# A nanobody against a helical site on a UrcA family protein

How can a binder cover a surface where charged and greasy side chains lie side by side? Burying hydrocarbon is generally favorable, but taking water away from a charge is costly unless a polar partner replaces it. A largely helical site on a UrcA family protein from Novosphingobium sp. 17-62-19 poses this problem.

Target sequence: MKFAAALTVAALHLHANAGAREQPATDAEREQAGDTYIGCQIEKARRLDDGLSDAMTIGRAIAASCRTEMENLARVLAKGEKRDRVRLLVIDRLASHAAQDASVVVLLERKRRTDPGMRQ

Starting nanobody (VHH): EVQLVESGGGLVQAGGSLRLSCAASGFTISDGDMYWYRQAPGKEREWVAAIASNLPIDYADSVKGRFTISRDNSKNTVYLQMNSLKPEDTAVYYCNVLYITAGYKLPEYWGQGTQVTVSS

Computed backbone of the complex, before any changes:
């Protein structure tokens, strides 16, 4: 809950005129923002996984480290939406799942490192 | 596939009560923003109420104090308790959901509706 309040304040600082007259984001814009966020998670999983901490602990660190990329994805997904409630929904859903989604990335990266076929 | 099935509509005298149910399948209702809408004959569909995890419950001014939206996550079902019904509440009531997919899309789904008729 406390993370949602902080994200709500940040989301309210979006540029007013951009959202009022702009069309919804294109599929390419959504894909690019999503790829940037996933790329951050992968990079941080590779840099932050110490081999000693559990995946959720690393996932929480990744979520904190990729907050800017997550917030940009939220902005892109909500672009052009007239209903303020939808903007809050997008931010809340991304923030609520961020650590768990990142922990899955940690586990996948661990498997990639230990799979002989993937390393070869 | 996402499906929403409304039930509980019927004929009731003014001042009476009805409880509508919206049974959801194909997604977990706590992940979405769930809505009730209604459409009277010859009128545009209008929003009635909304519920989502971590967001405020919200109502149209015309139903505040008389209608209560709620949910039961264990049954994957959203409810609309309608009290102090007026002839003006006569409409087809629709359940609607908006949520974020894993592919970062915002699909919206509608039920087929349930008829509510309030006689004087």
């Amino acid at each position: 809950m406390k993370f949602a309040a902080a994200l709500t304040v940040a989301a309210l600082h979006l540029h007013a005129n951009a959202g009022a007259r702009e069309q919804p984001a294109t599929d390419a814009e959504r894909e690019q923002a999503g790829d940037t966020y996933i790329g951050c998670q992968i990079e941080k999983a590779r840099r932050l996984d110490d081999g000693l901490s559990d995946a959720m602990t690393i996932g929480r660190a990744i979520a904190a480290s990729c907050r800017t990329e997550m917030e940009n994805l939220a902005r892109v997904l909500a672009k052009g939406e007239k209903r303020d409630r939808v903007r809050l929904l997008v931010i809340d859903r991304l923030a609520s799942h961020a650590a768990q989604d990142a922990s899955v990335v940690v586990l996948l990266e661990r498997k990639r490192r230990t799979d002989p076929g993937m390393r070869q | 596939e996402v499906q929403l099935v409304e039930s509980g509509g019927g004929l009731v005298q003014a001042g009476g009560s009805l409880r509508l149910s919206c049974a959801a399948s194909g997604f977990t209702i706590s992940d979405g923003d769930m809505y009730w809408y209604r459409q009277a004959p010859g009128k545009e569909r209008e929003w009635v109420a909304a519920i989502a995890s971590n967001l405020p419950i919200d109502y149209a001014d015309s139903v505040k104090g008389r209608f209560t939206i709620s949910r039961d996550n264990s049954k994957n079902t959203v409810y609309l308790q309608m009290n102090s019904l007026k002839p003006e509440d006569t409409a087809v009531y629709y359940c609607n959901v908006l949520y974020i997919t894993a592919g970062y899309k915002l699909p919206e789904y509608w039920g087929q509706g349930t008829q509510v008729t309030v006689s004087s």

Every structure and binding outcome here comes from computation, not experiment. Numbering runs sequentially along each chain and follows no antibody scheme. Residues belong to the binder unless marked as the target's. Each step modifies the parent sequence, meaning the best design so far.

## CDR2 and its neighboring loops

Step 1 combines I51V and P56S. Ile51 grazes target Arg85, and the Pro56 backbone hydrogen-bonds to that arginine. After these replacements, how well is the nanobody expected to bind?

Prediction: Probably less well than before. No reliable pose emerges. Proline's rigidity may hold the backbone ready for its hydrogen bond, but the replacements are not tested separately.

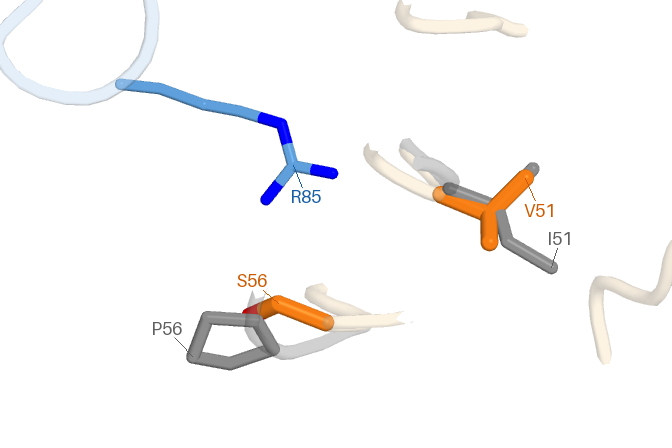
P56S and I51V are overlaid on the parent's pose near target Arg85, with old side chains gray, new ones orange and target residues blue. Here and below, any dashes link polar atoms that lie close in one sampled model; only those that persist from model to model count as bonds in the text.

Step 2 pairs G32T with P56V. Gly32 lightly touches target Leu89 and Arg93, while Pro56 makes its backbone bond to target Arg85. How does the variant stack up against the parent sequence on predicted binding?

Prediction: Far behind it. The binder cannot be placed with confidence. Losing proline may again matter, though threonine could also crowd the space around Gly32.

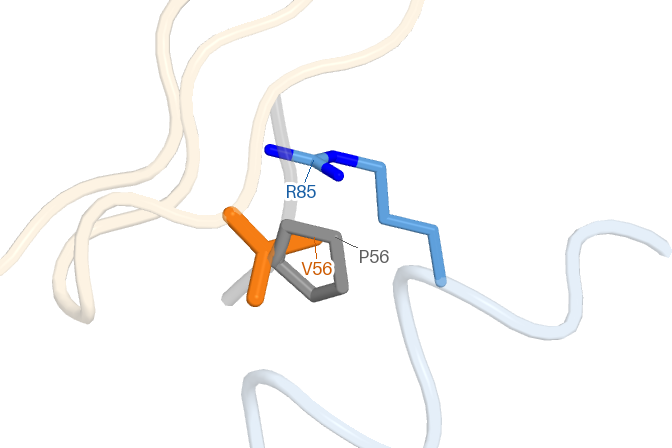
P56V is overlaid on the parent's pose beside target Arg85.

Step 3 makes L98F in CDR3, where Leu98 rests against target Val86. Is this a predicted gain in affinity?

Prediction: No, modelled affinity falls. Phe98 lies against target Arg83 instead, and Asp33 stops packing against target Arg85. The ring may be too bulky for the space beside the valine.

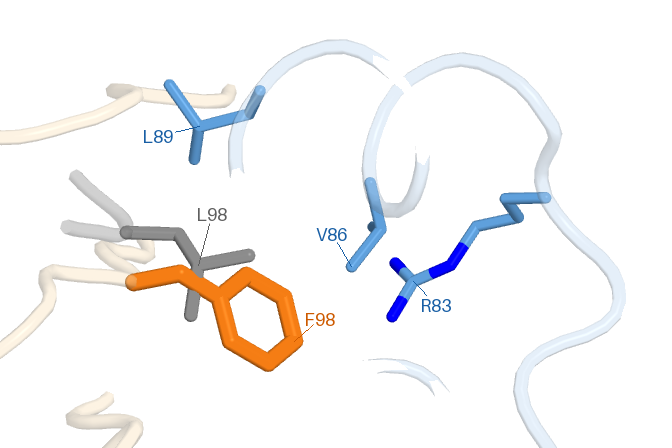
L98F is shown with target Arg83, Val86 and Leu89.

Step 4 makes S53Y. Ser53 only brushes target Asp92 and Arg93. Is this bad news for predicted binding?

Prediction: No, neither good nor bad. Tyr53 makes the same glancing contacts, so its ring apparently finds little extra surface to cover. The parent sequence stays.

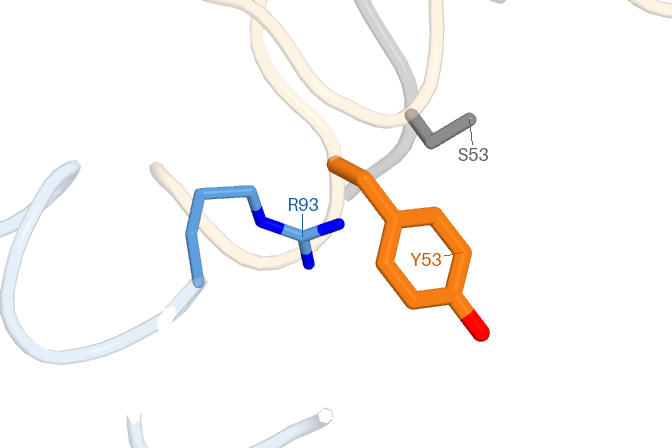
S53Y is shown beside target Arg93.

Step 5 makes D58W, replacing an aspartate that scarcely reaches target Arg85. What is the verdict?

Prediction: Neutral. Trp58 lies against target Arg85 and Leu88, but Asn54 loses its hydrogen bond to target Asp92. The gain and loss may cancel, and the replacement is not kept.

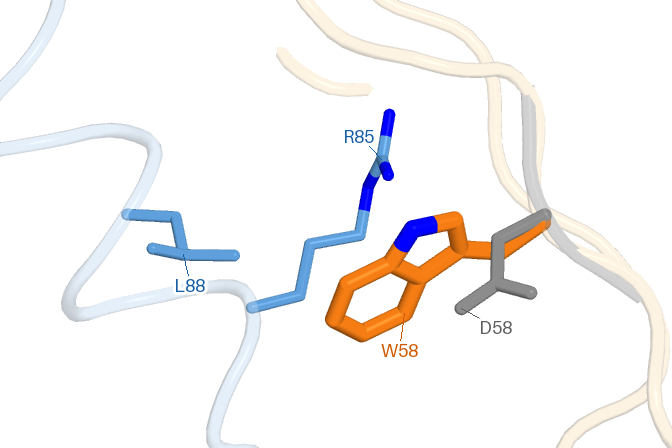
D58W is shown with target Arg85 and Leu88, with the parent overlaid on the new pose.

## The target's arginines and the surface between them

Step 6 makes I100V in CDR3. Ile100 sits against target Val90 and Arg93. How well is the nanobody expected to bind afterward?

Prediction: Probably better than before, and I100V is carried forward. Val100 keeps the same partners. Target Arg93 trades its hydrogen bonds with the Ser30 and Asp31 backbones for a salt bridge with Asp31. The smaller side chain may let the arginine settle into this charge pairing.

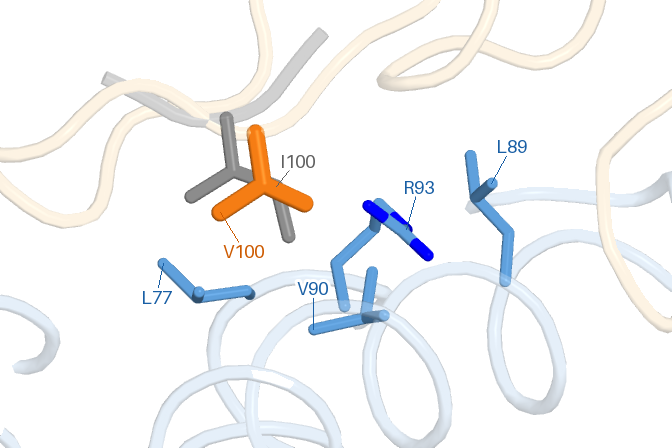
I100V is shown among target Leu77, Leu89, Val90 and Arg93.

Step 7 combines D58E and G103S. Asp58 grazes target Arg85, and Gly103 has no persistent target contact. Where does the variant stand against the parent sequence on predicted binding?

Prediction: Ahead of it, and both replacements are kept. Glu58 packs against target Arg85 and forms a salt bridge with it, while Ser103 finds no steady partner. Glutamate's longer reach is a plausible explanation, although an effect of serine on the loop cannot be excluded.

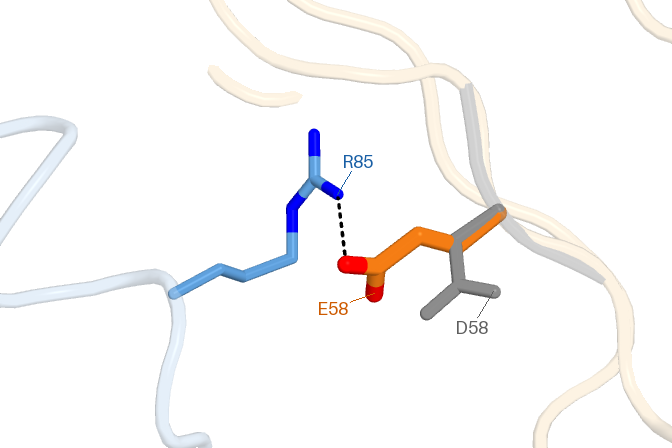
D58E is shown beside target Arg85, with the parent overlaid on the new pose.

Step 8 pairs S53G with L98S. Ser53 skims target Asp92 and Arg93, and Leu98 covers target Val86. Is a gain in affinity expected?

Prediction: No, computed affinity drops sharply. No dependable pose is found. Serine may leave the valine without a greasy partner and glycine may loosen CDR2, so either could contribute.

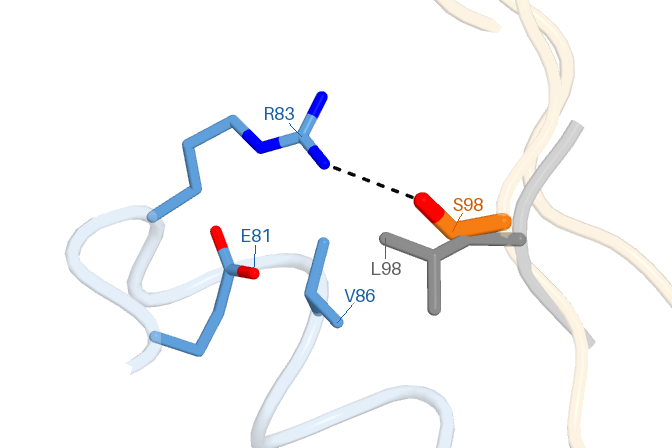
L98S is shown with target Glu81, Arg83 and Val86.

Step 9 makes A50Y and N54T in CDR2. Ala50 sits against target Arg85, while Asn54 both touches and hydrogen-bonds to target Asp92. Does this spell trouble for predicted binding?

Prediction: Yes, serious trouble. The binder's placement becomes uncertain. Tyrosine could crowd the arginine, and threonine may be too short to preserve the hydrogen bond.

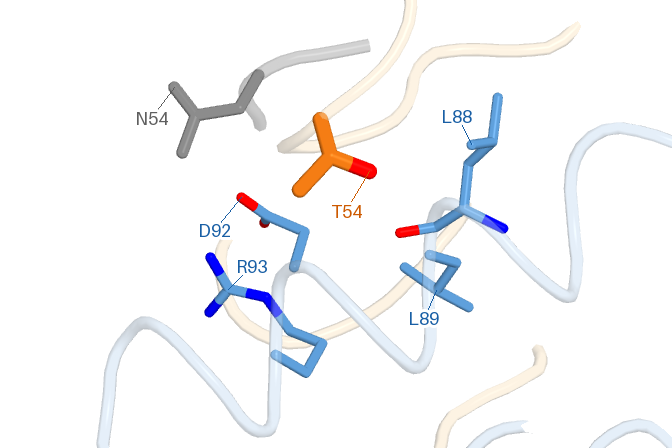
N54T is overlaid on the parent's pose near target Leu88, Leu89, Asp92 and Arg93.

Step 10 combines I29V, S53P, L98V and P107A. Ile29 and Pro107 have no steady target partners, Ser53 brushes target Asp92 and Arg93, and Leu98 meets target Val86. What is the verdict?

Prediction: Beneficial, and all four join the parent sequence. Pro53 rests against target Arg93 and Val98 stays on target Val86, while Val29 and Ala107 make no lasting contact. Tyr104 gains a hydrogen bond to target Asp101 and leaves target Gly34. Leu106 shifts from target Val90 to target Val86, and Val100 loses its packing with target Arg93. Stiffening CDR2 and resettling CDR3 may both help, but no single replacement can take the credit.

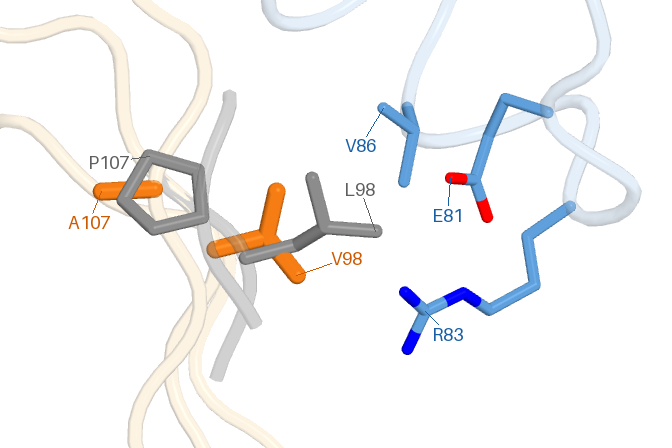
L98V and P107A are shown with target Glu81, Arg83 and Val86.

## CDR1 and CDR2 along the target helix

Step 11 pairs S30Y with A52V. Ser30 grazes target Arg93, and Ala52 lightly touches target Arg85 and Leu89. How well is this variant expected to bind?

Prediction: Probably far less well than before. There is no trustworthy pose to explain why. Both replacements add bulk, so one or both positions may have less room than their faint contacts suggest.

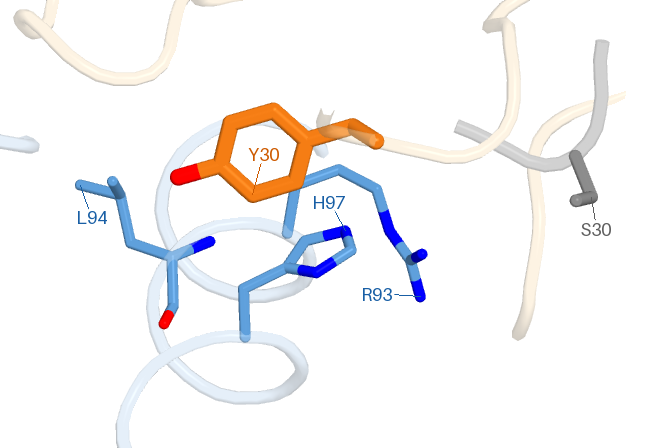
S30Y is overlaid on the parent's pose near target Arg93, Leu94 and His97.

Step 12 makes L55F and L106E. Leu55 nestles against target Arg85, Leu88 and Leu89, and Leu106 in CDR3 meets target Val86. How does predicted binding compare with that of the parent sequence?

Prediction: It falls far behind. No convincing complex emerges. Glutamate would put a charge against hydrocarbon, and a rigid phenyl ring may fit poorly where Leu55 sits. Their effects cannot be separated here.

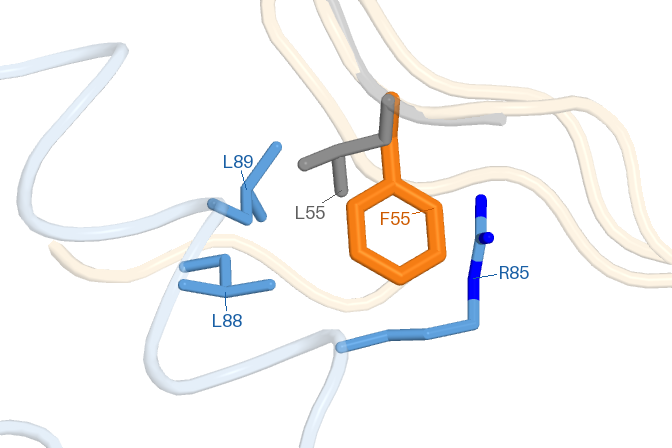
L55F is overlaid on the parent's pose with target Arg85, Leu88 and Leu89.

Step 13 makes D33V in CDR1. Asp33 forms a salt bridge with target Arg85 and touches target Leu89. Is this replacement predicted to raise affinity?

Prediction: No, it greatly reduces modelled affinity. Val33 packs against target Arg85, Val86 and Leu89, and contacts appear elsewhere, including Tyr35 with target Val86. However, the salt bridge at position 33 is gone, Asp31 loses its bonds to target Arg93 and His97, and Pro53 leaves target Arg93. Added packing apparently cannot make up for the disrupted polar network.

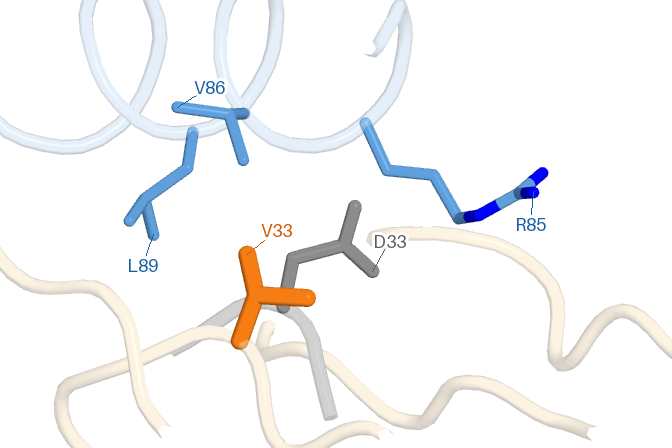
D33V is shown with target Arg85, Val86 and Leu89.

Step 14 combines N54L and V98I. Asn54 hydrogen-bonds to target Asp92, and Val98 rests on target Val86. Is this bad news for predicted binding?

Prediction: Yes, very bad news. Leu54 touches the aspartate but cannot hydrogen-bond through its side chain, and Ile98 moves onto target Leu89. Val100 takes over from Pro53 against target Arg93, and Asp31 loses its bond to target His97. Covering a carboxylate without a polar partner is probably costly, though Ile98 may share the blame.

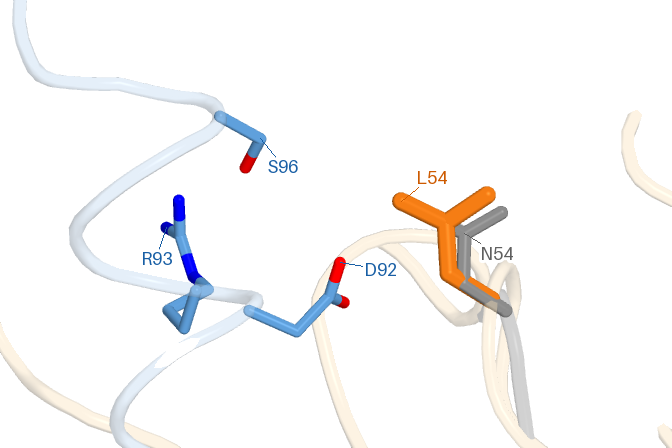
N54L is shown with target Asp92, Arg93 and Ser96.

Step 15 makes N54Y alone, replacing the same amide that bonds to target Asp92. What is the verdict?

Prediction: Strongly detrimental. Tyr54 lies against target Asp92 and Ser96 without the hydrogen bond. Asp31 and Val100 gain packing against target Arg93 as Pro53 loses it. Asp31 also loses its bond to target His97, and Glu58 its packing against target Arg85. A need for asparagine's compact hydrogen-bonding geometry would fit this result and the threonine and leucine variants too.

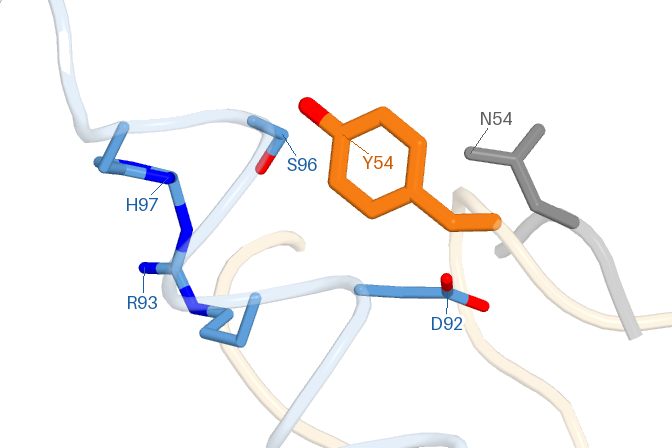
N54Y is shown with target Asp92, Arg93, Ser96 and His97.

## CDR3 and the patch around target Leu73

Step 16 combines D33S, Y35V, P56I and Y104D. Asp33 and the Pro56 backbone engage target Arg85, and Tyr35 leans on target Arg83. Tyr104 sits among target Tyr37, Ile38, Leu73 and Leu94 and hydrogen-bonds to target Asp101. How well is the resulting nanobody expected to bind?

Prediction: Probably much less well than before. It has no reliable pose. Removing a salt bridge and aromatic packing while bringing a negative charge into a greasy patch offers several possible causes, none isolated here.

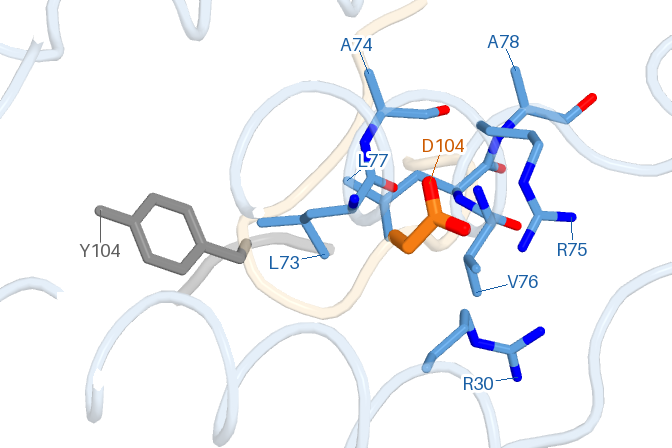
Y104D is overlaid on the parent's pose near target residues including Arg30, Leu73 and Leu77.

Step 17 makes Y104V alone, replacing the tyrosine that spans this patch and bonds to target Asp101. How does the variant stack up against the parent sequence on predicted binding?

Prediction: Behind it. Val104 packs only against target Leu77, and Asp31 loses its bond to target His97. New contacts from Tyr35 to target Arg85 and from Pro53 to target Leu89 do not compensate. Valine probably lacks the reach to fill the patch, and it has no hydroxyl to offer.

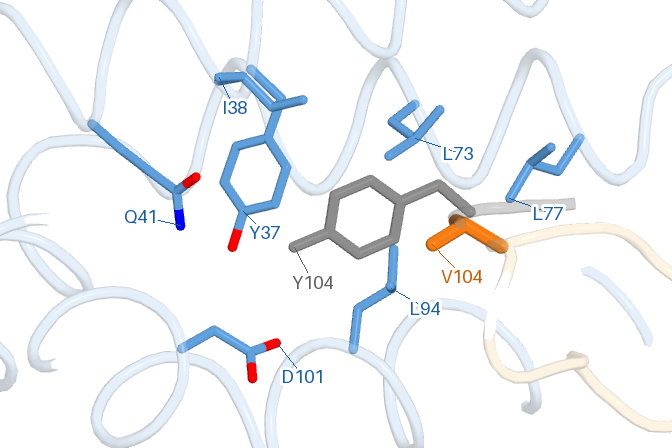
Y104V is shown with target Tyr37, Ile38, Gln41, Leu73, Leu77, Leu94 and Asp101.

## The whole interface

The best design comes from step 10 and carries I29V, S53P, D58E, L98V, I100V, G103S and P107A. It is predicted to bind far better than the starting nanobody, and its interface is modelled with confidence.

Final sequence: EVQLVESGGGLVQAGGSLRLSCAASGFTVSDGDMYWYRQAPGKEREWVAAIAPNLPIEYADSVKGRFTISRDNSKNTVYLQMNSLKPEDTAVYYCNVVYVTASYKLAEYWGQGTQVTVSS

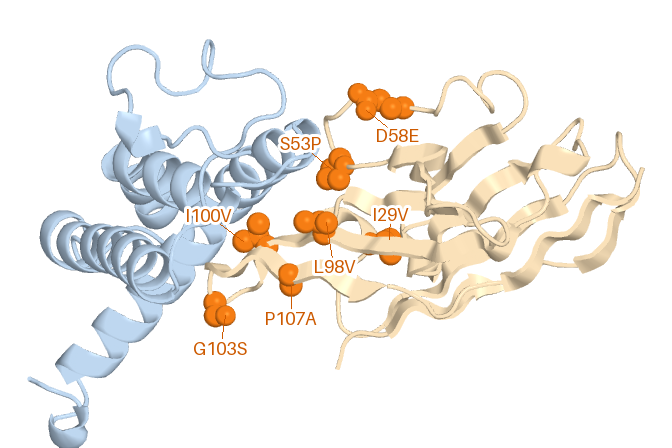
The final complex shows the target in pale blue and the binder in pale orange, with side chains that differ from the start as orange spheres.

The predictions favor acidic partners for the target's arginines: Asp31 for target Arg93, Asp33 and Glu58 for target Arg85, and Glu108 for target Arg83. Hydrogen bonds complete this network, from Asn54 to target Asp92, Asp31 to target His97, the Pro56 backbone to target Arg85, and the binder's framework Tyr37 to target Arg83.

Between the charges, they favor modest nonpolar side chains. Val98 and Leu106 cover target Val86, Val100 meets target Val90, and Leu55 lies on target Leu88 and Leu89, while Ala50 and Pro53 rest against arginines. Tyr35 leans on target Arg83, but the clearest case for a large aromatic is Tyr104, which both fills a hydrophobic patch and hydrogen-bonds to target Asp101.

Single replacements argue against giving up the polar bonds of Asp33 or Asn54 for more packing, putting a ring at position 98, or shrinking Tyr104. Combined replacements suggest, less firmly, avoiding bulk at positions 30, 32, 50, 52 and 55, loss of Pro56, and polar or charged side chains at 98 and 106. Overall, the predictions favor a binder that keeps the target's charges paired and sizes each greasy side chain to the space available.